# Reading a nanobody interface with ribonuclease P protein component 1

The target was ribonuclease P protein component 1 from a Candidatus Woesearchaeota archaeon, a subunit of the enzyme that trims precursor tRNAs.

Target sequence, possibly a single domain of the protein: MKKGLNLVKGELIGSAVKIVKAKNRSLEGLEGRIIDETQHTFVILQNKKRRTVLKDQIMIAYFPEHRLKVEGRLLKGKPEDRMKQKVKTK

Starting nanobody (VHH): QVQLVESGGGLVQAGGSLRLSCAASGSTSIIDVFGWYRQAPGKQRDFLAVIFSSGWTGYADSVKGRFTISRDNAKNTAYLQMNSLKVEDTAVYYCAALDLAEGGFEYWGQGTQVTVSS

Computed backbone of the complex, before any changes:
């Protein structure tokens, strides 16, 4: 999932997302637009309903606007902290 | 394996309309995500629209109000209704699909050409 590093350096609020794989399987298939983000959470809005998701529970998230699947570990931390990360090419 | 076939492209005058279709085959389940993208000569492939199996949709700002994505879950088919077409909409249009039942793999069609003439 190395193609997702540039996406994670930016602010994720406003992005469409679908949870592809999660530690808590009840989160798999969860979808919508990210409307808020903290160090440890996203708030995902679907049809006026909000659901707070722990980033630690996300294994793979899909961002269709960027055609990227991103490993959950790359989504941890606040946007400003992620912007300091170096892009690694493997 | 999932295969995607786009259709409905062609030549149209500016101000006209086209409806693209993207039929998915080879899946035993409803496709979780359909997306439409396009690539004009010399440009990168751009996002246009997404629709989830729930019916939730999202659009790029450049096409809001002119393009409408929809889907028919019984046919595992997505559609892109394109109205008020402009010369700058000329591109190869691609459908993409994500199927969680197939390991979350992203599948792509071969593309269909849309040419808008003035």
């Amino acid at each position: 999932m190395k193609k997702g590093l540039n996406l994670v350096k930016g602010e994720l609020i406003g992005s469409a997302v679908k949870i592809v794989k999660a530690k808590n399987r009840s989160l798999e298939g969860l979808e919508g637009r990210i409307i808020d983000e903290t160090q440890h959470t996203f708030v995902i809005l679907q049809n006026k309903k909000r659901r707070t998701v722990l980033k630690d529970q996300i294994m793979i998230a899909y961002f269709p606007e960027h055609r990227l699947k991103v490993e959950g570990r790359l989504l941890k931390g606040k946007p400003e902290d992620r912007m300091k990360q170096k892009v690694k090419t493997k | 394996q999932v295969q995607l076939v786009e259709s409905g492209g062609g030549l149209v005058q500016a101000g006209g309309s086209l409806r693209l279709s993207c039929a998915a085959s080879g899946s035993t389940s409803i496709i979780d995500v359909f997306g439409w993208y396009r690539q004009a000569p010399g440009k990168q492939r751009d996002f246009l629209a997404v629709i989830f199996s729930s019916g939730w949709t999202g659009y790029a700002d450049s096409v809001k109000g002119r393009f409408t994505i929809s889907r028919d879950n019984a046919k595992n088919t997505a559609y892109l209704q394109m109205n008020s077409l402009k010369v700058e909409d000329t591109a190869v249009y691609y459908c993409a699909a994500l199927d969680l039942a197939e390991g979350g793999f992203e599948y792509w069609g071969q593309g269909t050409q849309v040419t808008v003439s003035s």

The target's site comprised strand residues Gly14 to Ala16, Lys18, Val20, Glu31 to Arg33, Gln46, Tyr62 and Arg67 to Lys69, plus loop residues Asn47, Pro64 and Glu65. Numbering runs sequentially along each chain and follows no antibody scheme.

All structures and binding effects described here were computed, not measured. Each variant was made from, and compared with, the best design so far, called the incumbent. Mutations always refer to the nanobody.

## 1. Glu106Tyr

Glu106, in CDR3, hydrogen-bonded to target Tyr62. With tyrosine there, the nanobody was predicted to bind much more weakly, and the starting design stayed. No reliable complex emerged, but a small, acidic hydrogen-bond acceptor plausibly suited this spot better than a bulky ring.

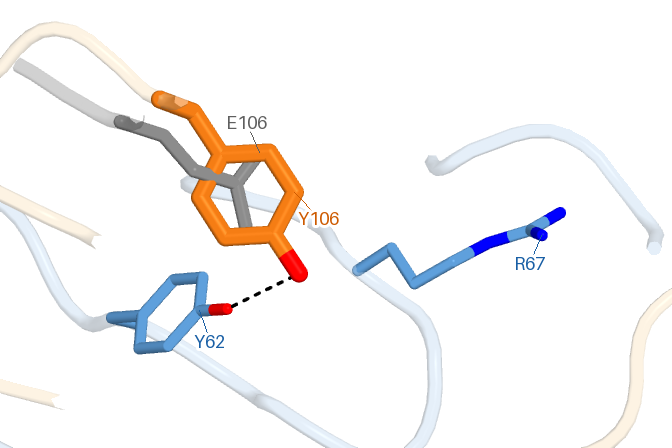
Glu106Tyr with target Tyr62 and Arg67; in the close-ups, old side chains are gray, new ones orange and target residues blue. In every panel, a dashed line is a polar contact in that particular model; the text counts only contacts that most of the models share.

## 2. Gly58Gln + Tyr107Pro

Gly58, in CDR2, only grazed target Arg33, and Tyr107, in CDR3, had no lasting target contact. The pair was predicted to bind more tightly and became the incumbent.

Gln58 lay against target Arg33 and hydrogen-bonded to target Glu65 and the Gly14 backbone. The backbones of nanobody Pro107 and Glu106 hydrogen-bonded to target Arg67, which nanobody Ala96 now touched too. Glutamine's amide reached partners that glycine could not, and proline may have steadied CDR3, but their contributions could not be separated.

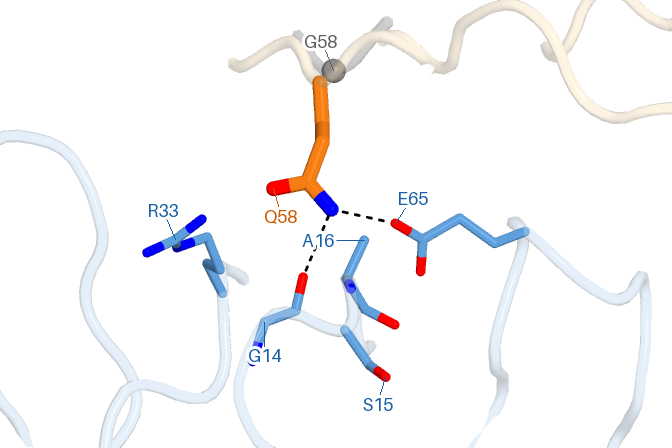
Gly58Gln with target Gly14, Ser15, Ala16, Arg33 and Glu65.

## 3. Phe52Tyr + Glu102Asp

Phe52, in CDR2, rested against target Glu31 and Pro64, while Glu102, in CDR3, made no persistent contact. Predicted binding was weaker, so the incumbent remained.

Tyr52 touched target Lys18 and Glu31 but not Pro64, and Asp102 stayed unengaged. Nanobody Trp56 lost target Ala16 and Arg33, while Gln58 gained Ala16 but lost its bond to Gly14. This suggested a disturbed CDR2, though either mutation could have contributed.

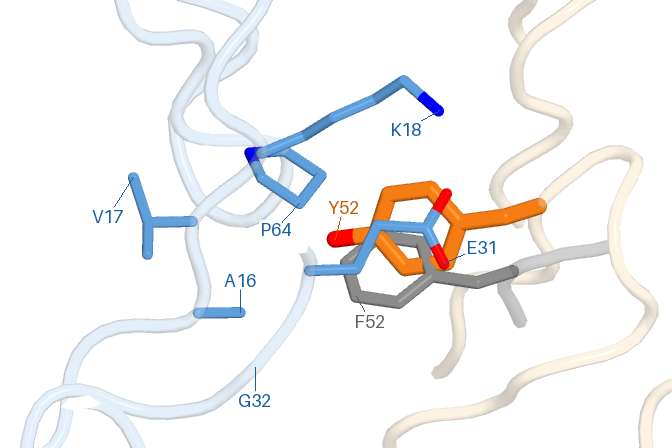
Phe52Tyr with target Ala16, Val17, Lys18, Glu31, Gly32 and Pro64.

## 4. Phe52Tyr

Here only Phe52, lying against target Glu31 and Pro64, was changed. The variant was predicted to bind far more weakly and was discarded. It had no trustworthy bound arrangement. Tyrosine adds just a hydroxyl, so the site probably lacked room or a partner for that group. Why the loss was milder alongside Glu102Asp was unclear.

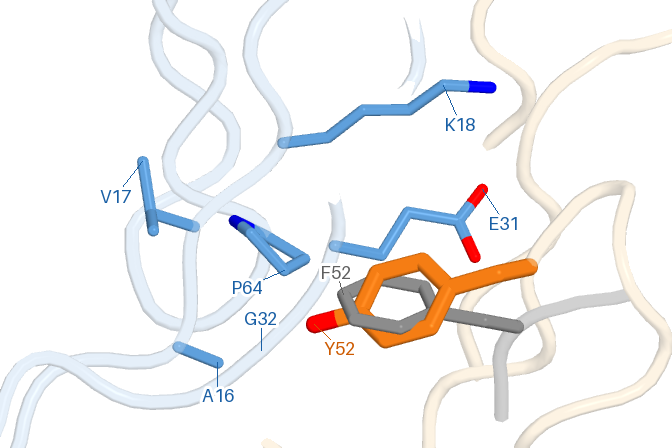
Phe52Tyr alone, with target Ala16 to Lys18, Glu31, Gly32 and Pro64.

## 5. Glu106Tyr

In the current incumbent, Glu106 leaned on target Lys69, formed a salt bridge with it, and hydrogen-bonded through its backbone to target Arg67. Much weaker binding was again predicted for tyrosine, which was dropped. The complex could not be modelled with confidence, but trading a negative charge for bulk beside these basic residues was a likely cost.

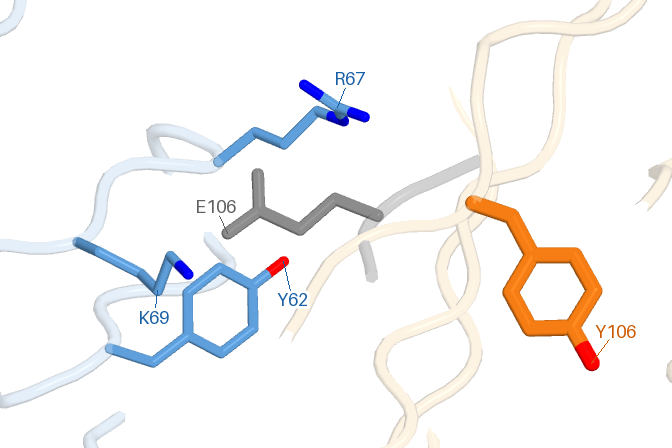
Glu106Tyr with target Tyr62, Arg67 and Lys69.

## 6. Leu100Phe + Gly104Leu

Within CDR3, Leu100 touched target Val20, and the Gly104 backbone hydrogen-bonded to target Lys69. The variant was predicted to bind about as tightly as the incumbent, which stayed.

Phe100 met target Lys18 and Val20, while Leu104 kept the backbone bond and nestled against target Val20 and Lys69. Elsewhere, nanobody Gln58 gained target Ala16, and framework Phe47 lost target Pro64. Gains and losses may have cancelled, or the added hydrophobic contact may have been worth little.

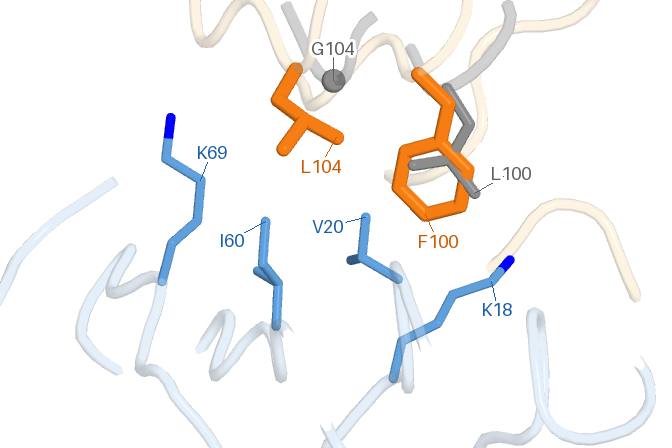
Leu100Phe + Gly104Leu with target Lys18, Val20, Ile60 and Lys69.

## 7. Asp32Tyr

Asp32, in CDR1, formed a salt bridge with target Lys18. The tyrosine variant was predicted to bind far more weakly and was set aside. No dependable binding mode was found. A neutral ring cannot preserve an ion pair, and its size may have added to the problem.

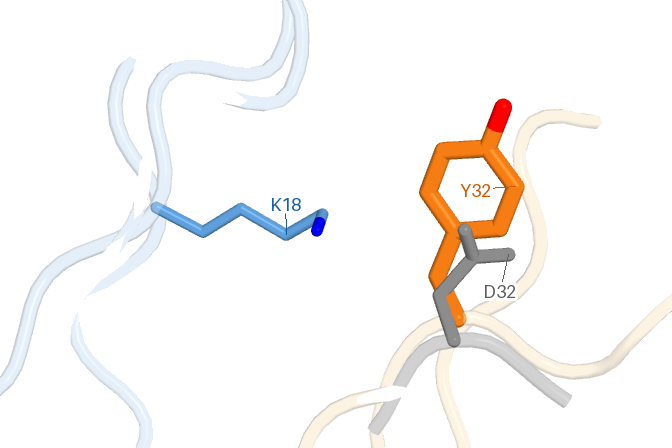
Asp32Tyr with target Lys18.

## 8. Gly104Ser

Gly104, in CDR3, met target Lys69 through a backbone hydrogen bond. Serine left predicted binding essentially unchanged and was not kept. Ser104 merely brushed Lys69, without that bond. Together with the leucine variant, this suggested a tolerant position where neither glycine nor its bond was essential.

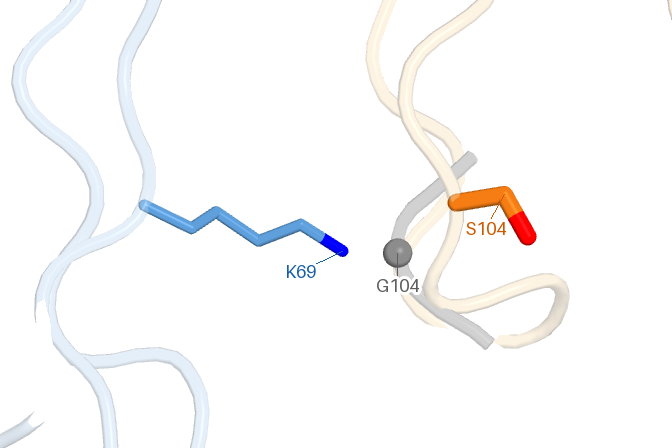
Gly104Ser with target Lys69, the old binder laid onto the new pose.

## 9. Ser54Ala

Ser54, in CDR2, hydrogen-bonded to target Glu31. With alanine, the nanobody was predicted to bind more weakly, so serine stayed. Ala54 hardly reached Glu31, and nanobody Phe52 lost target Pro64. The serine hydroxyl, a good donor for a carboxylate, probably also helped position the loop.

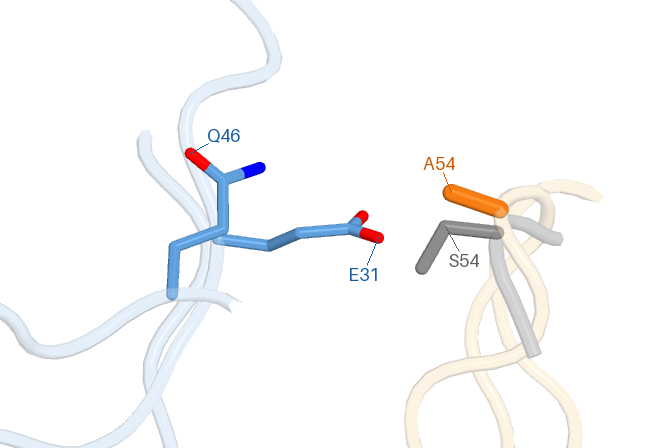
Ser54Ala with target Glu31 and Gln46.

## 10. Phe52Tyr + Asp99Ser

Phe52 sat against target Glu31 and Pro64, whereas Asp99, in CDR3, had no consistent target partner. The pair was predicted to bind much more weakly, leaving the incumbent in place. The placement of the nanobody was uncertain. Phe52Tyr alone had caused a large loss, so little could be learned about Asp99Ser beyond its failure to compensate.

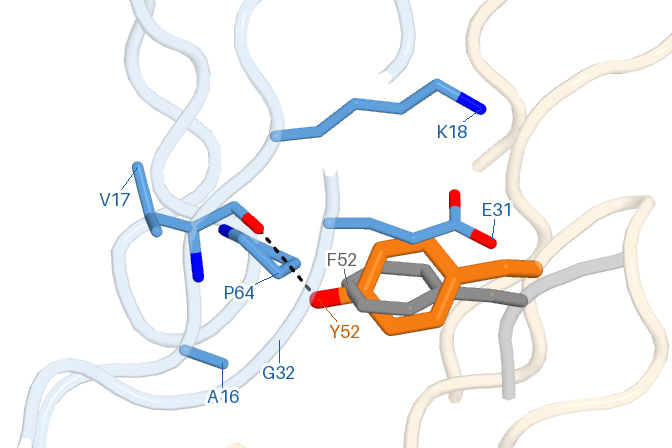
Phe52Tyr with target Ala16 to Lys18, Glu31, Gly32 and Pro64.

## 11. Phe52Leu

Leucine replaced the Phe52 ring that contacted target Glu31 and Pro64. Far weaker binding was predicted, and phenylalanine was retained. No convincing complex formed in the model. Since leucine is also nonpolar, hydrophobicity alone seemed insufficient. Taken with the tyrosine variants, this pointed to a need for a flat ring without a polar tip.

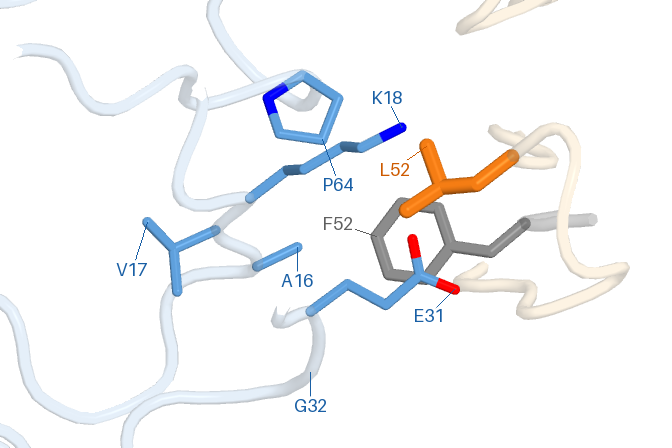
Phe52Leu with target Ala16 to Lys18, Glu31, Gly32 and Pro64.

## 12. Ile31Met

Ile31, in the nanobody's CDR1, made no sustained contact with the target. The methionine variant was predicted to bind more tightly and became the incumbent.

Met31 also stayed off the target. Nanobody Gln58 gained target Ala16, but that had happened in variants 3 and 6 without an improvement. The contacts therefore did not explain the gain, though an indirect effect on loop shape was possible.

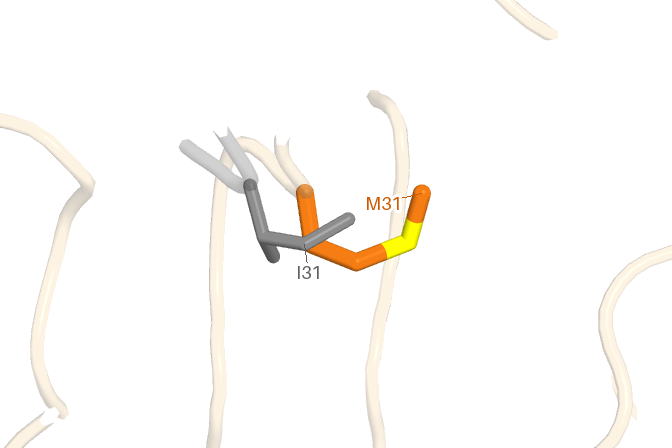
Ile31Met, with no target residue close enough to be drawn.

## 13. Phe52Tyr

With Met31 in place, Phe52 touched target Lys18 as well as Glu31 and Pro64. Tyrosine was once more predicted to bind much more weakly and was not adopted. The bound arrangement was again unreliable, suggesting that the CDR1 change had done nothing to accommodate the hydroxyl.

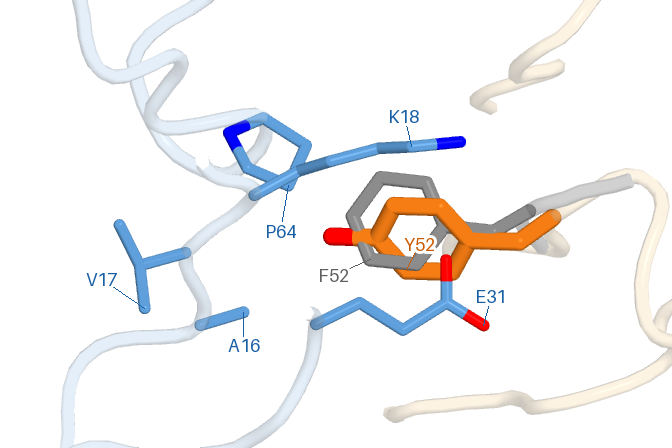
Phe52Tyr with target Ala16, Val17, Lys18, Glu31 and Pro64.

## 14. Trp56Arg + Gln58Asp

Trp56, in CDR2, covered target Ala16, Gly32, Arg33 and Gln46. Gln58 touched target Ala16 and Arg33 and hydrogen-bonded to Glu65 and the Gly14 backbone. This variant was predicted to bind far more weakly, and the incumbent held.

No credible complex was obtained. Arginine would bring like charge toward target Arg33, and aspartate would do the same toward target Glu65 while lacking glutamine's donor group. Either mutation could have been responsible.

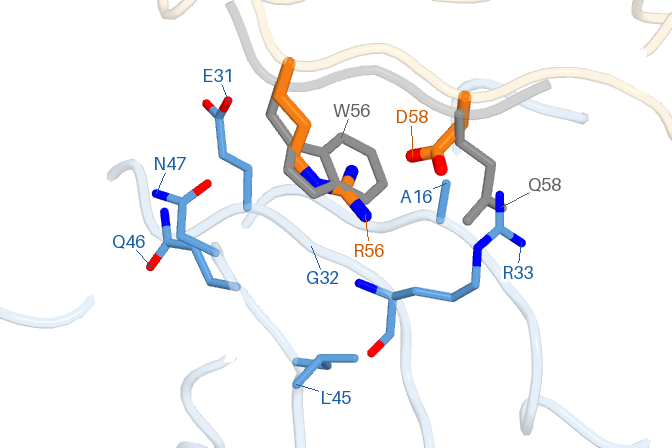
Trp56Arg + Gln58Asp with target Ala16, Glu31, Gly32, Arg33, Leu45, Gln46 and Asn47.

## 15. Trp56Thr

This time Trp56 alone was replaced, over target Ala16, Gly32, Arg33 and Gln46. The prediction was for much weaker binding, so tryptophan stayed. Thr56 only skimmed target Glu31, Gln46 and Asn47. The broad indole ring probably covered the flat patch around target Gly32 in a way that neither threonine nor arginine could.

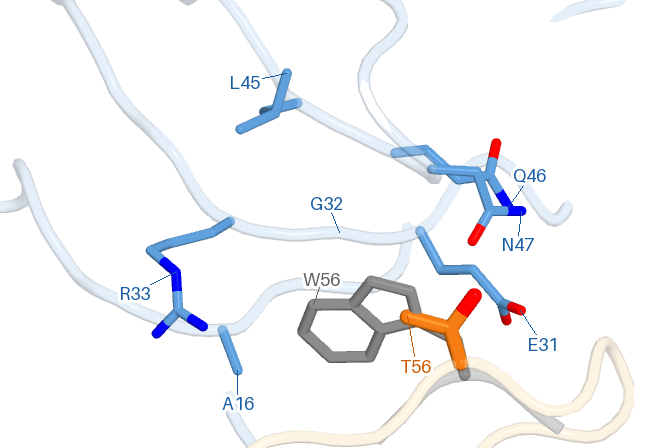
Trp56Thr with target Ala16, Glu31 to Arg33 and Leu45 to Asn47.

## 16. Leu98Asp

Leu98, in CDR3, lay against target Tyr62. With aspartate, the nanobody was predicted to bind more tightly, making this the new incumbent.

Asp98 formed a salt bridge with target Arg67. Nanobody Phe52 picked up target Tyr62, and Trp56 gained target Glu31 while losing Arg33. The ion pair probably outweighed the lost leucine contact, especially as Tyr62 remained engaged.

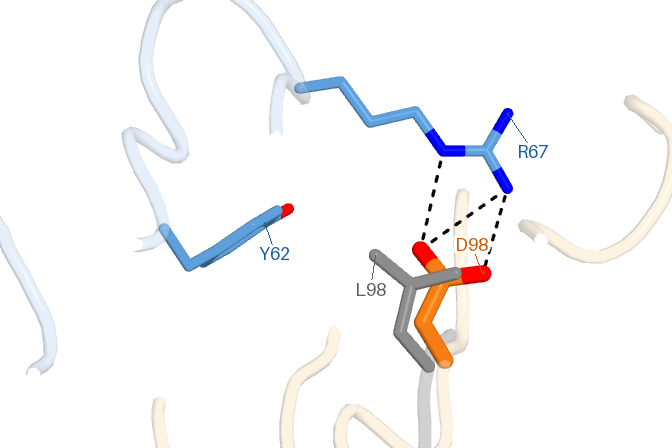
Leu98Asp with target Tyr62 and Arg67.

## The resulting design

The best design carried Ile31Met + Gly58Gln + Leu98Asp + Tyr107Pro. It was predicted to bind much more tightly than the starting nanobody, with moderate confidence in the modelled interface.

Final sequence: QVQLVESGGGLVQAGGSLRLSCAASGSTSIMDVFGWYRQAPGKQRDFLAVIFSSGWTQYADSVKGRFTISRDNAKNTAYLQMNSLKVEDTAVYYCAADDLAEGGFEPWGQGTQVTVSS

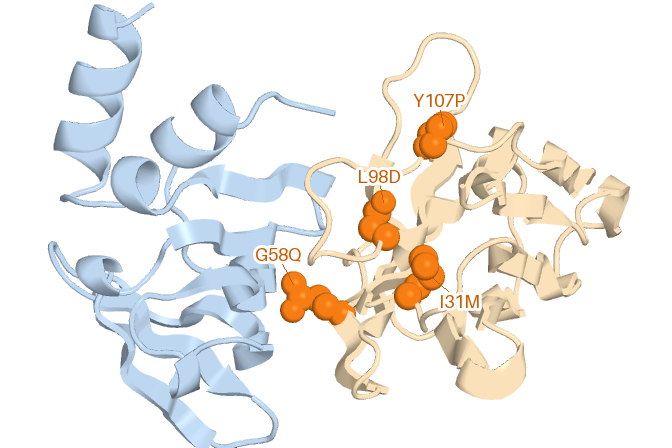
The whole final complex, with the target pale blue, the binder pale orange and side chains that differ from the start as orange spheres.

## What this target wants from a binder

In CDR2, the predictions favored phenylalanine at 52, against target Lys18, Glu31, Tyr62 and Pro64, and tryptophan at 56, over target Ala16 and Gly32. They also favored serine at 54 as a donor to target Glu31. Glutamine at 58 linked target Gly14 and Glu65, although its benefit was seen only together with Pro107.

Near the target's basic residues, the predictions favored acidic side chains: Asp98 for target Arg67, Glu106 beside target Arg67 and Lys69, and Asp32, which had paired with target Lys18. Met31 was preferred for reasons that remained unclear.

Nanobody Tyr37, Phe47 and Val50 surrounded target Pro64, Val33 met target Tyr62, and Phe105 and Trp108 lay against target Arg67, but none of these was varied. Positions 100 and 104 appeared tolerant, with no net gain from added bulk.

The predictions argued against tyrosine at 32, 52 or 106, leucine at 52, alanine at 54, threonine at 56, and the combination Trp56Arg + Gln58Asp.